# Binding a Proline-Glycine-Cysteine Loop: Side-Chain Choices in an Antibody Fv

How does a binder hold a surface that is greasy, polar and charged within a few residues? The site studied here lies on Redox-active disulfide protein 2, a bacterial protein. One part is a tight loop, Pro8-Gly9-Cys10, which offers little side chain to grip but does expose backbone. Pro11 and Phe39 add hydrophobic surface. Beside them, a helix presents Asn12, Glu14, Lys15 and Gln18, so that a negative and a positive charge sit next to each other. A side chain that suits one patch may be wasted, or even repelled, a short distance away.

The binder is an antibody Fv, made of a heavy-chain domain (VH) and a light-chain domain (VL). Residues are numbered sequentially along each chain, not by an antibody numbering scheme.

Target sequence: MRIQVLGPGCPNCEKTEQIVREALQEAGVEATVEKVSDFQEIAQMGVLSTPAVVVDGQIKVTGKVPKKQDVLGWIGAAP

Starting design: VH: EVQLQESGPSLVKPSQTLSLTCSVTGDSDSLDYWSWIRKFPGNKLEYMGYIFDDGYTYYHPSLKSRISITRDTSKNQHYLQLSSVTTEDTATYYCANDSEGYWGEGTLVTVSA VL: DIVLTQSPATLSVTPGDSVSLSCRASQSISQFLHWYQQKSHESPRLLIKYSSILMSGIPSRFSGSGSGTDFTLSINSVETEDFGMYFCQQAGSLPYTFGGGTKLEIK

A model of the two together, with the target as the first chain:
Amino acid sequence: MRIQVLGPGCPNCEKTEQIVREALQEAGVEATVEKVSDFQEIAQMGVLSTPAVVVDGQIKVTGKVPKKQDVLGWIGAAP
Amino acid sequence: EVQLQESGPSLVKPSQTLSLTCSVTGDSDSLDYWSWIRKFPGNKLEYMGYIFDDGYTYYHPSLKSRISITRDTSKNQHYLQLSSVTTEDTATYYCANDSEGYWGEGTLVTVSA
Amino acid sequence: DIVLTQSPATLSVTPGDSVSLSCRASQSISQFLHWYQQKSHESPRLLIKYSSILMSGIPSRFSGSGSGTDFTLSINSVETEDFGMYFCQQAGSLPYTFGGGTKLEIK
């Protein structure tokens, strides 16, 4: 599982990354978490608003910090 | 536009708690976090931490035992408390949304016996 | 913590000179470096974010470059209003850290 957190270095993107990592730890799911911050690369991925989360090439959220419950659902760990 | 203003005592005694208020005015609806940054004598800057409107906080590891950042969203205010201060906490304290480049005017707090 | 080293500490120039200010990071921060100007009795002013993106309202004589560990702020033809302190700040990892500053002063 590959999770990409898209956005520039900022508190919103740091919070987003932390929420993703906490969800993975809570669920016991192994994944690589990668920051993507180059604006050209973000746009090439089809993302117009940051922060964004991409799971295995699928855009899950744009333009907001996700809730942990949403991330748990995306990684297949929602109870 | 957004304006930020720090307020609080300019003099604090060692071992006491430093308490500051940041008041936010203007159109801040697009901003969802607020940071505290301080500048020591000698031009050293330290990013102390931040709070989101939902209460999510980050604190600098060296401060985490002494720092508390809180907010009152109904008043458009957020607060810094730093306990057990020493003279090394003498600095100009800024509140900010640093991602968008909004900074308060800063307030000098001197810690002196 | 990531240490940012700014050089020179002081740069004395005549208006009209072109200058470059250096910021070096102790480890790679990709492009997550911001430049601030702070004049006496003023709050910091964000000039450039993410190494090279000029903030709205900042004169085009300011530019930034670099990635990884070595970053440069350039001022083409310094004006009298440009004198003051310049700080870099990294946002590559928490805690965010600042450089020690470069003072740009009139010769």

Every structure and binding effect described here is computed, not measured. Whether any of these designs really binds is unknown.

Each candidate below carries one or two mutations and is compared with the parent, the best design so far. A candidate predicted to bind better becomes the next parent; otherwise the parent stays. Try to answer each question before reading on.

## VH Y50L

A colleague thinks the VH Y50L candidate binds the target more poorly than the parent. Is the colleague right?

Yes, the prediction is weaker binding, and the parent stays. Tyr50 sits in CDR-H2 and packs against the target's Pro11. Leu50 still reaches Pro11, and VL Gln31 even gains a contact with the target's Phe39, yet neither rescues the candidate. A likely reason is that leucine is greasy but lacks the flat aromatic ring that tyrosine lays against proline.

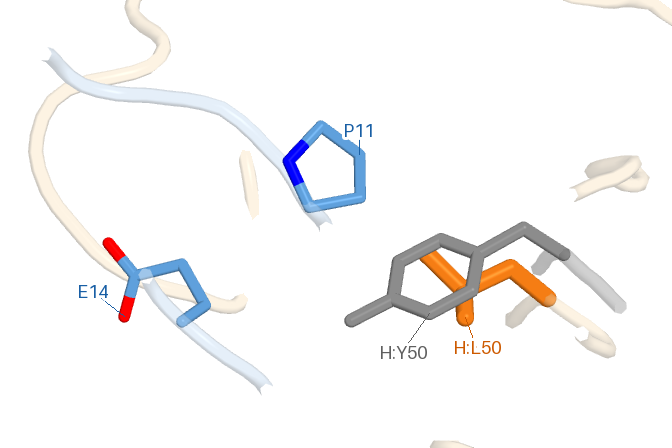
Close-up of VH Y50L, with the old side chain in gray, the new one in orange and the target's Pro11 and Glu14 in blue. Dashes in these pictures mark polar contacts in a single prediction; the text goes by what most predictions agree on, which may be fewer bonds.

## VH G101D

Quick check on VH G101D: gain, loss or wash?

A wash, as far as the model can tell, so the mutation is not carried forward. Gly101 lies in CDR-H3 and has no steady contact with the target; Asp101 has none either. The new negative charge probably sits too far from the target to matter much.

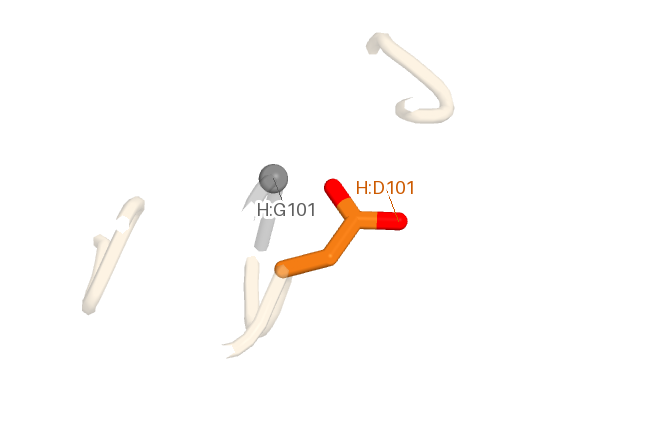
Close-up of VH G101D, where no target residue is close enough to be drawn.

## VH Y56R with VL I53E

What does pairing VH Y56R with VL I53E do to affinity for the target?

It lowers the predicted affinity by a large margin, and the parent is kept. In the parent, VH Tyr56 in CDR-H2 packs on the target's Lys15, while VL Ile53 in CDR-L2 packs on Phe39. The model finds no reliable placement for the candidate, so its new contacts cannot be read. Charge offers a plausible explanation: Arg56 would bring a positive group towards the positive Lys15, and Glu53 would set a charge beside a hydrophobic ring. The two mutations come together, so the blame cannot be divided.

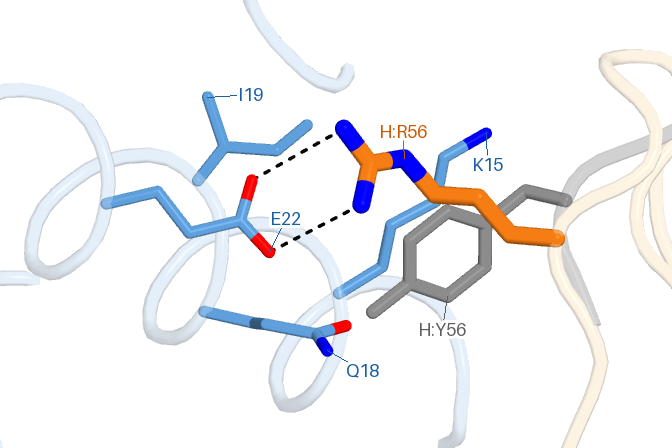
Close-up of VH Y56R, with the target's Lys15, Gln18, Ile19 and Glu22.

## VH F52M

Does VH F52M turn the parent into a better or a worse binder?

A much worse one, by prediction, and the parent is unchanged. Phe52, in CDR-H2, touches three target residues at once: Pro11, Asn12 and Lys15. With Met52 the predicted complex is no longer trustworthy, so no replacement contacts can be named. Methionine is hydrophobic too, which suggests that grease alone is not enough here and that the rigid aromatic ring matters.

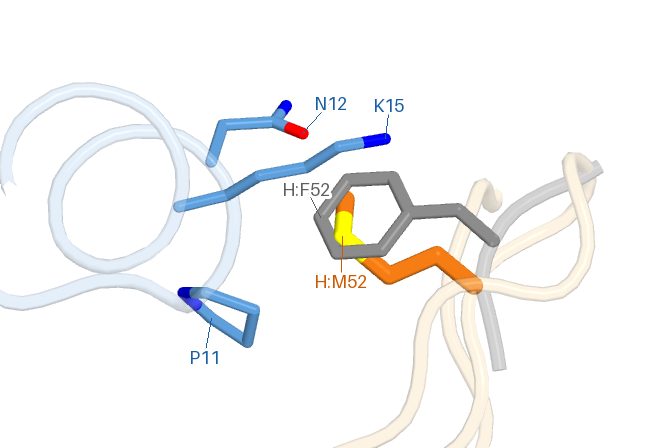
Close-up of VH F52M, with the target's Pro11, Asn12 and Lys15.

## VH F52W

If an aromatic ring helps at this position, is the VH F52W candidate stronger or weaker than the parent?

Far weaker, according to the model, and the parent stays. Trp52 keeps aromatic character, but the confident arrangement around Pro11, Asn12 and Lys15 is lost again. Tryptophan is considerably bulkier than phenylalanine, so the inference is that the space at VH 52 is limited in size as well as suited to a ring.

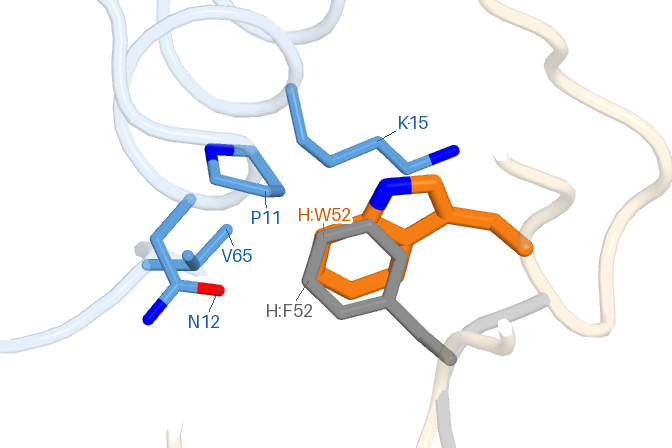
Close-up of VH F52W, with the target's Pro11, Asn12, Lys15 and Val65.

## VL F32H with VL A91G

A colleague expects the candidate with VL F32H and VL A91G to bind more poorly than the parent. Is that so?

No, the predicted binding is comparable, though the parent is still retained. Phe32 in CDR-L1 packs on the target's Pro8, Gly9 and Ser37. His32 keeps Pro8 and Ser37, gives up Gly9, and hydrogen-bonds to the backbone of Pro8. Position 91, in CDR-L3, makes only marginal contact before and after. VL Gln31 also gains packing on Phe39. Perhaps the polar histidine trades some hydrophobic contact for hydrogen bonding, leaving the balance roughly even.

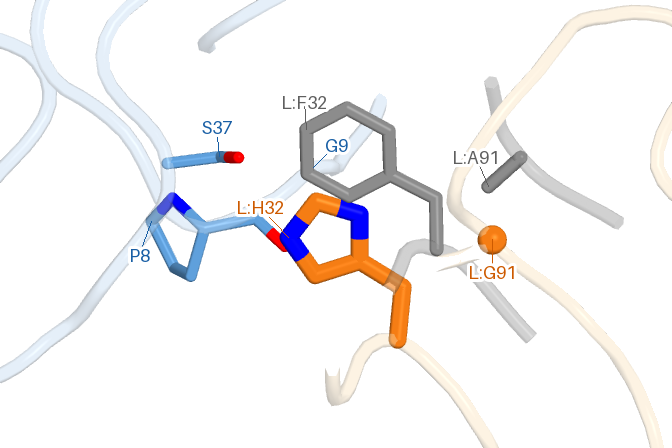
Close-up of VL F32H and VL A91G, with the target's Pro8, Gly9 and Ser37.

## VL Y96N

Now VL Y96N: gain, loss or wash?

A predicted loss, so the parent remains. Tyr96 in CDR-L3 does two jobs: it packs on the target's Pro11 and hydrogen-bonds to Glu14. The position of Asn96 is too uncertain for its contacts to be read. Asparagine can still form hydrogen bonds, but it is smaller and has no ring, so the lost packing surface is a reasonable suspect.

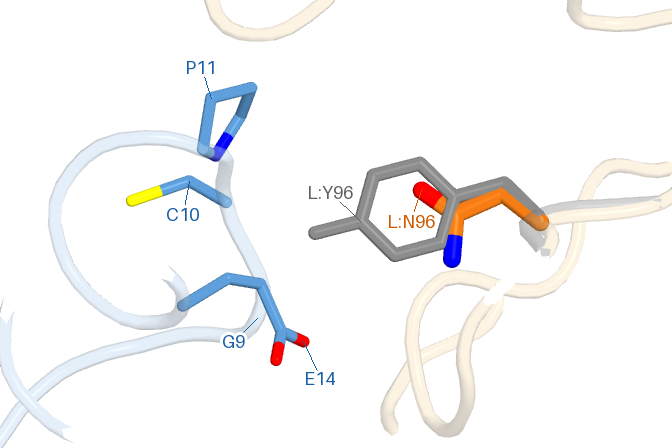
Close-up of VL Y96N, the variant laid onto the earlier design's pose, with the target's Gly9, Cys10, Pro11 and Glu14.

## VH Y56D with VL G92S

What do VH Y56D and VL G92S together do to affinity for the target?

They lower it, the model predicts, and neither is kept. The result is instructive because Asp56 does what its charge suggests: it forms a salt bridge with the target's Lys15, where Tyr56 had packed. Meanwhile, VL position 92 goes from a slight contact with Glu14 to no steady contact, and VH Asp32 loses its hydrogen bond to Asn12. The new salt bridge apparently does not repay what is lost, although the pairing hides each mutation's share.

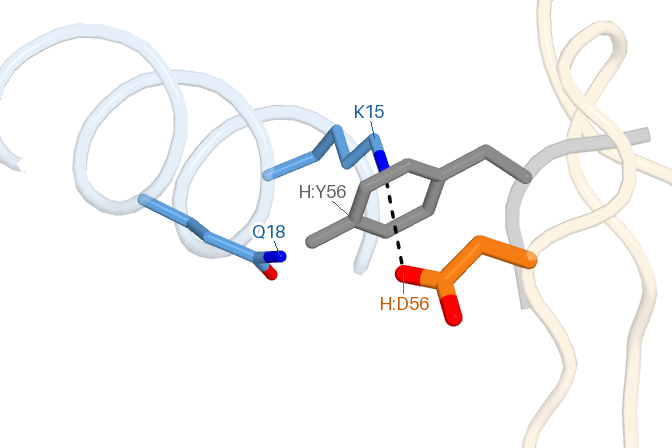
Close-up of VH Y56D, with the target's Lys15 and Gln18.

## VH F52L with VL G92D

Do VH F52L and VL G92D make a better or a worse binder of the parent?

A far worse one, in the model's estimate, and the parent stands. Phe52 again gives up its place against Pro11, Asn12 and Lys15, and VL Gly92 its light touch on Glu14; neither replacement is placed with confidence. Leucine has no aromatic ring, which fits the poor prediction for methionine at the same position. Still, Asp92 arrives at the same time and may contribute.

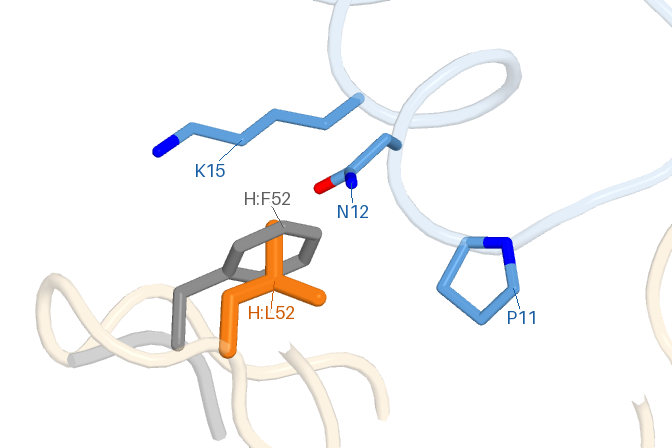
Close-up of VH F52L, with the target's Pro11, Asn12 and Lys15.

## VH D32A with VL F32H

Is the candidate with VH D32A and VL F32H stronger or weaker than the parent?

Much weaker by prediction, and the parent does not change. VH Asp32, in CDR-H1, hydrogen-bonds to the target's Asn12, and alanine's side chain cannot. VL Phe32 packs on Pro8, Gly9 and Ser37. Neither new residue has a dependable predicted position. Since VL F32H was predicted to be tolerated alongside VL A91G, suspicion leans towards the loss of VH Asp32, but no candidate tests that mutation alone.

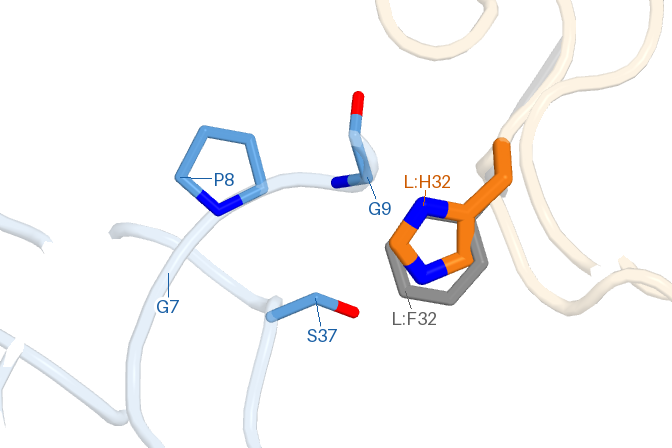
Close-up of VL F32H, the variant laid onto the earlier design's pose, with the target's Gly7, Pro8, Gly9 and Ser37.

## VH Y50T

A colleague believes the VH Y50T candidate binds more poorly than the parent. True?

True, and by a wide margin in the prediction, so the parent is kept. Tyr50 packs on the target's Pro11, and with Thr50 the model no longer settles on a clear interface. Threonine is small and partly polar, so it probably covers Pro11 even less well than leucine, whose predicted loss at this position is milder.

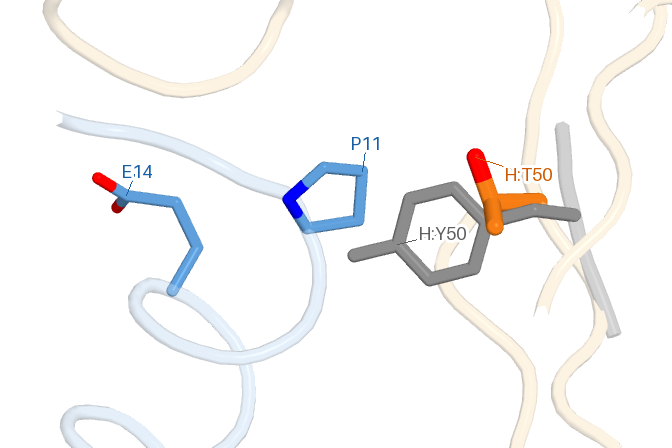
Close-up of VH Y50T, with the target's Pro11 and Glu14.

## VH Y56W with VL F32E

VH Y56W and VL F32E arrive together: gain, loss or wash?

A gain, according to the prediction, and both mutations are carried into the new parent. VH Trp56 still packs on the target's Lys15 and now also reaches Gln18. VL Glu32 keeps Pro8, gives up packing on Gly9 and Ser37, and hydrogen-bonds to the backbone of Gly9. VL Gln31 gains packing on Phe39. The wider tryptophan surface and the polar reach of glutamate both look helpful, but this candidate cannot show which one matters more.

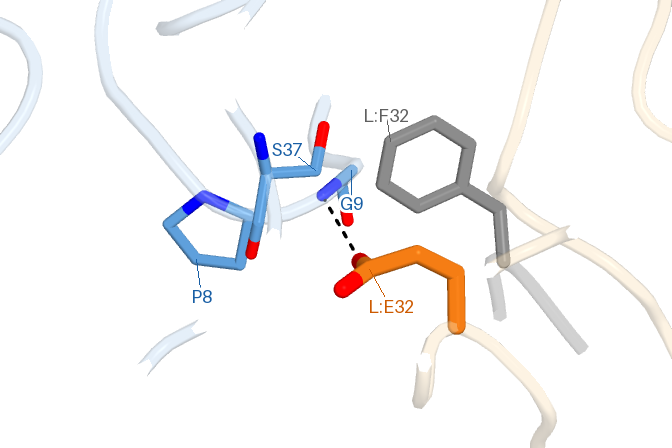
Close-up of VL F32E, with the target's Pro8, Gly9 and Ser37.

## VH Y33T with VL Y50Q

Starting from the new parent, what does combining VH Y33T with VL Y50Q do to affinity?

It lowers the predicted affinity severely, and the parent stays. VH Tyr33 in CDR-H1 packs on the target's Pro11. VL Tyr50 in CDR-L2 packs on Pro8 and Phe39 and hydrogen-bonds to the backbone of Gly9. Neither Thr33 nor Gln50 can be placed confidently. Both mutations remove an aromatic ring from a hydrophobic part of the target, which probably costs packing, though the share of each is unknown.

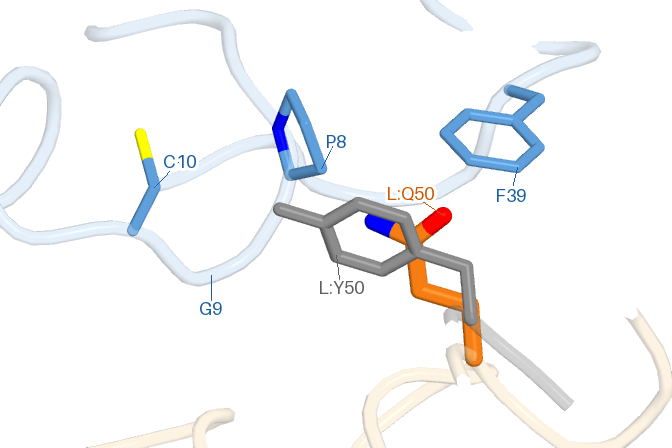
Close-up of VL Y50Q, with the target's Pro8, Gly9, Cys10 and Phe39.

## VL E32D

Does VL E32D, which shortens the acid by one carbon, make a better or a worse binder?

A better one, the model predicts, and Asp32 joins the parent. The listed contacts do not explain why: like Glu32, Asp32 packs on the target's Pro8 and hydrogen-bonds to the backbone of Gly9. The shorter, less flexible side chain may simply suit the spot better, but that is a guess. Because this mutation is made alone, the predicted gain does belong to it.

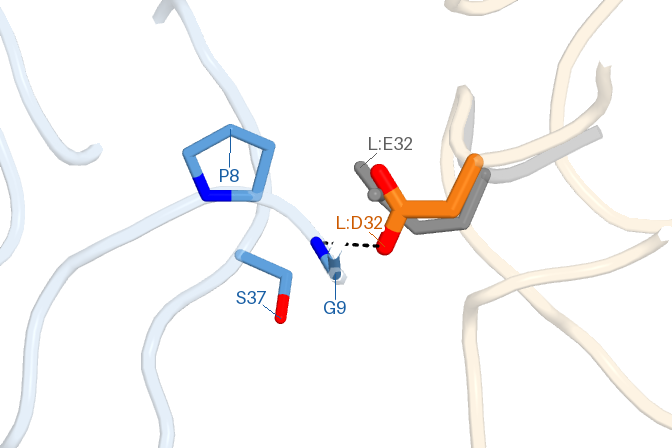
Close-up of VL E32D, with the target's Pro8, Gly9 and Ser37.

## VH W56D with VL A91N

Is the candidate with VH W56D and VL A91N stronger or weaker than the parent?

Weaker, by prediction, and the parent is retained. VH Asp56 gains a salt bridge to the target's Lys15 and still packs on it, but loses Trp56's contact with Gln18. VL Asn91 keeps Ala91's packing on Gly9 and adds a hydrogen bond to that residue's backbone. VL Asp32 also gains packing on Gly9, while VL Tyr96 loses its packing on Cys10. On paper the candidate gains polar contacts, yet it ranks lower. One possible reading is that the broad aromatic surface at VH 56 is worth more than a charge pair, but VL A91N clouds the comparison.

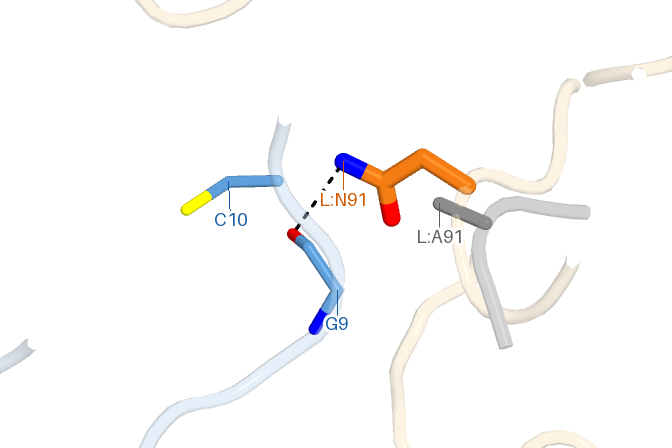
Close-up of VL A91N, with the target's Gly9 and Cys10.

## VL Y96P

A colleague thinks the VL Y96P candidate binds more poorly than the parent. Do you agree?

The prediction does: binding is weaker, and the parent stays. In this parent, Tyr96 packs on the target's Cys10, Pro11 and Glu14, and hydrogen-bonds to both Glu14 and the backbone of Cys10. Pro96 has no steady contact at all, and VH Asp32 loses its hydrogen bond to Asn12 as well. Proline's side chain is small and cannot hydrogen-bond, so it probably replaces neither part of tyrosine's role.

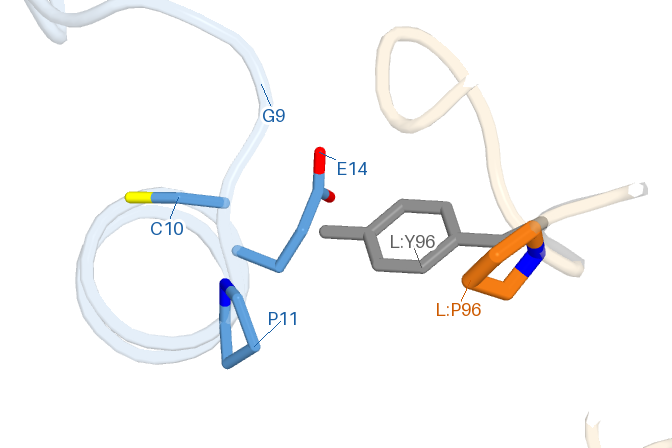
Close-up of VL Y96P, with the target's Gly9, Cys10, Pro11 and Glu14.

## The design that stands at the end

The best design overall is the parent left after VL E32D. It differs from the start by VH Y56W and VL F32D, the latter reached by way of glutamate, and it is predicted to bind far better than the starting design.

Final design: VH: EVQLQESGPSLVKPSQTLSLTCSVTGDSDSLDYWSWIRKFPGNKLEYMGYIFDDGWTYYHPSLKSRISITRDTSKNQHYLQLSSVTTEDTATYYCANDSEGYWGEGTLVTVSA VL: DIVLTQSPATLSVTPGDSVSLSCRASQSISQDLHWYQQKSHESPRLLIKYSSILMSGIPSRFSGSGSGTDFTLSINSVETEDFGMYFCQQAGSLPYTFGGGTKLEIK

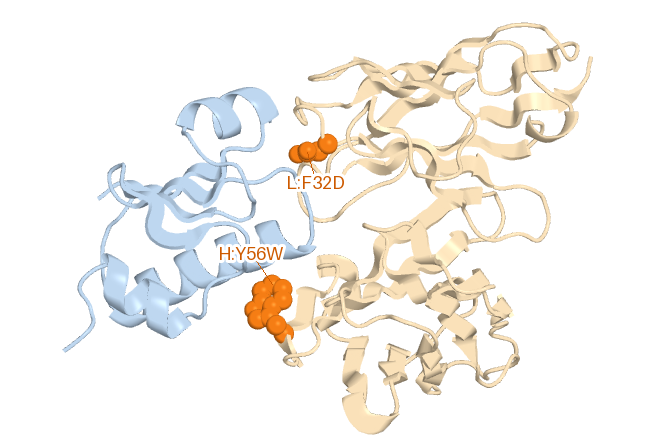
The whole final complex, with the target in pale blue, the binder in pale orange and the side chains that differ from the start as orange spheres.

## What this target wants from a binder

The predictions favor aromatic side chains around Pro11. VH 50 wants tyrosine: leucine is predicted to be worse and threonine far worse. VH 52 wants phenylalanine specifically, since methionine and tryptophan each fare far worse alone, as does leucine in a pair. VL 96 wants tyrosine, which combines a ring with hydrogen bonding; asparagine and proline both fall short. VH Tyr33 and VL Tyr50 also look worth keeping, but they were only changed together.

Over Lys15, VH 56 appears to favor a broad aromatic. Tryptophan is part of a predicted gain, while arginine and aspartate appear only in losing pairs, so a salt bridge there is no guarantee of improvement. VH Asp54 already forms one with Lys15 and was never varied.

At the Pro8-Gly9 loop, VL 32 favors a short acid that can hydrogen-bond to backbone, with aspartate predicted to beat glutamate. VH Asp32, which hydrogen-bonds to Asn12, is probably best left alone, though its removal was tested only in a pair.

The things to avoid are shrinking the rings that cover Pro11, overfilling VH 52, and trading packing for a new polar contact on the assumption that it will pay. Positions that do not touch the target, such as VH 101, seem to offer little either way.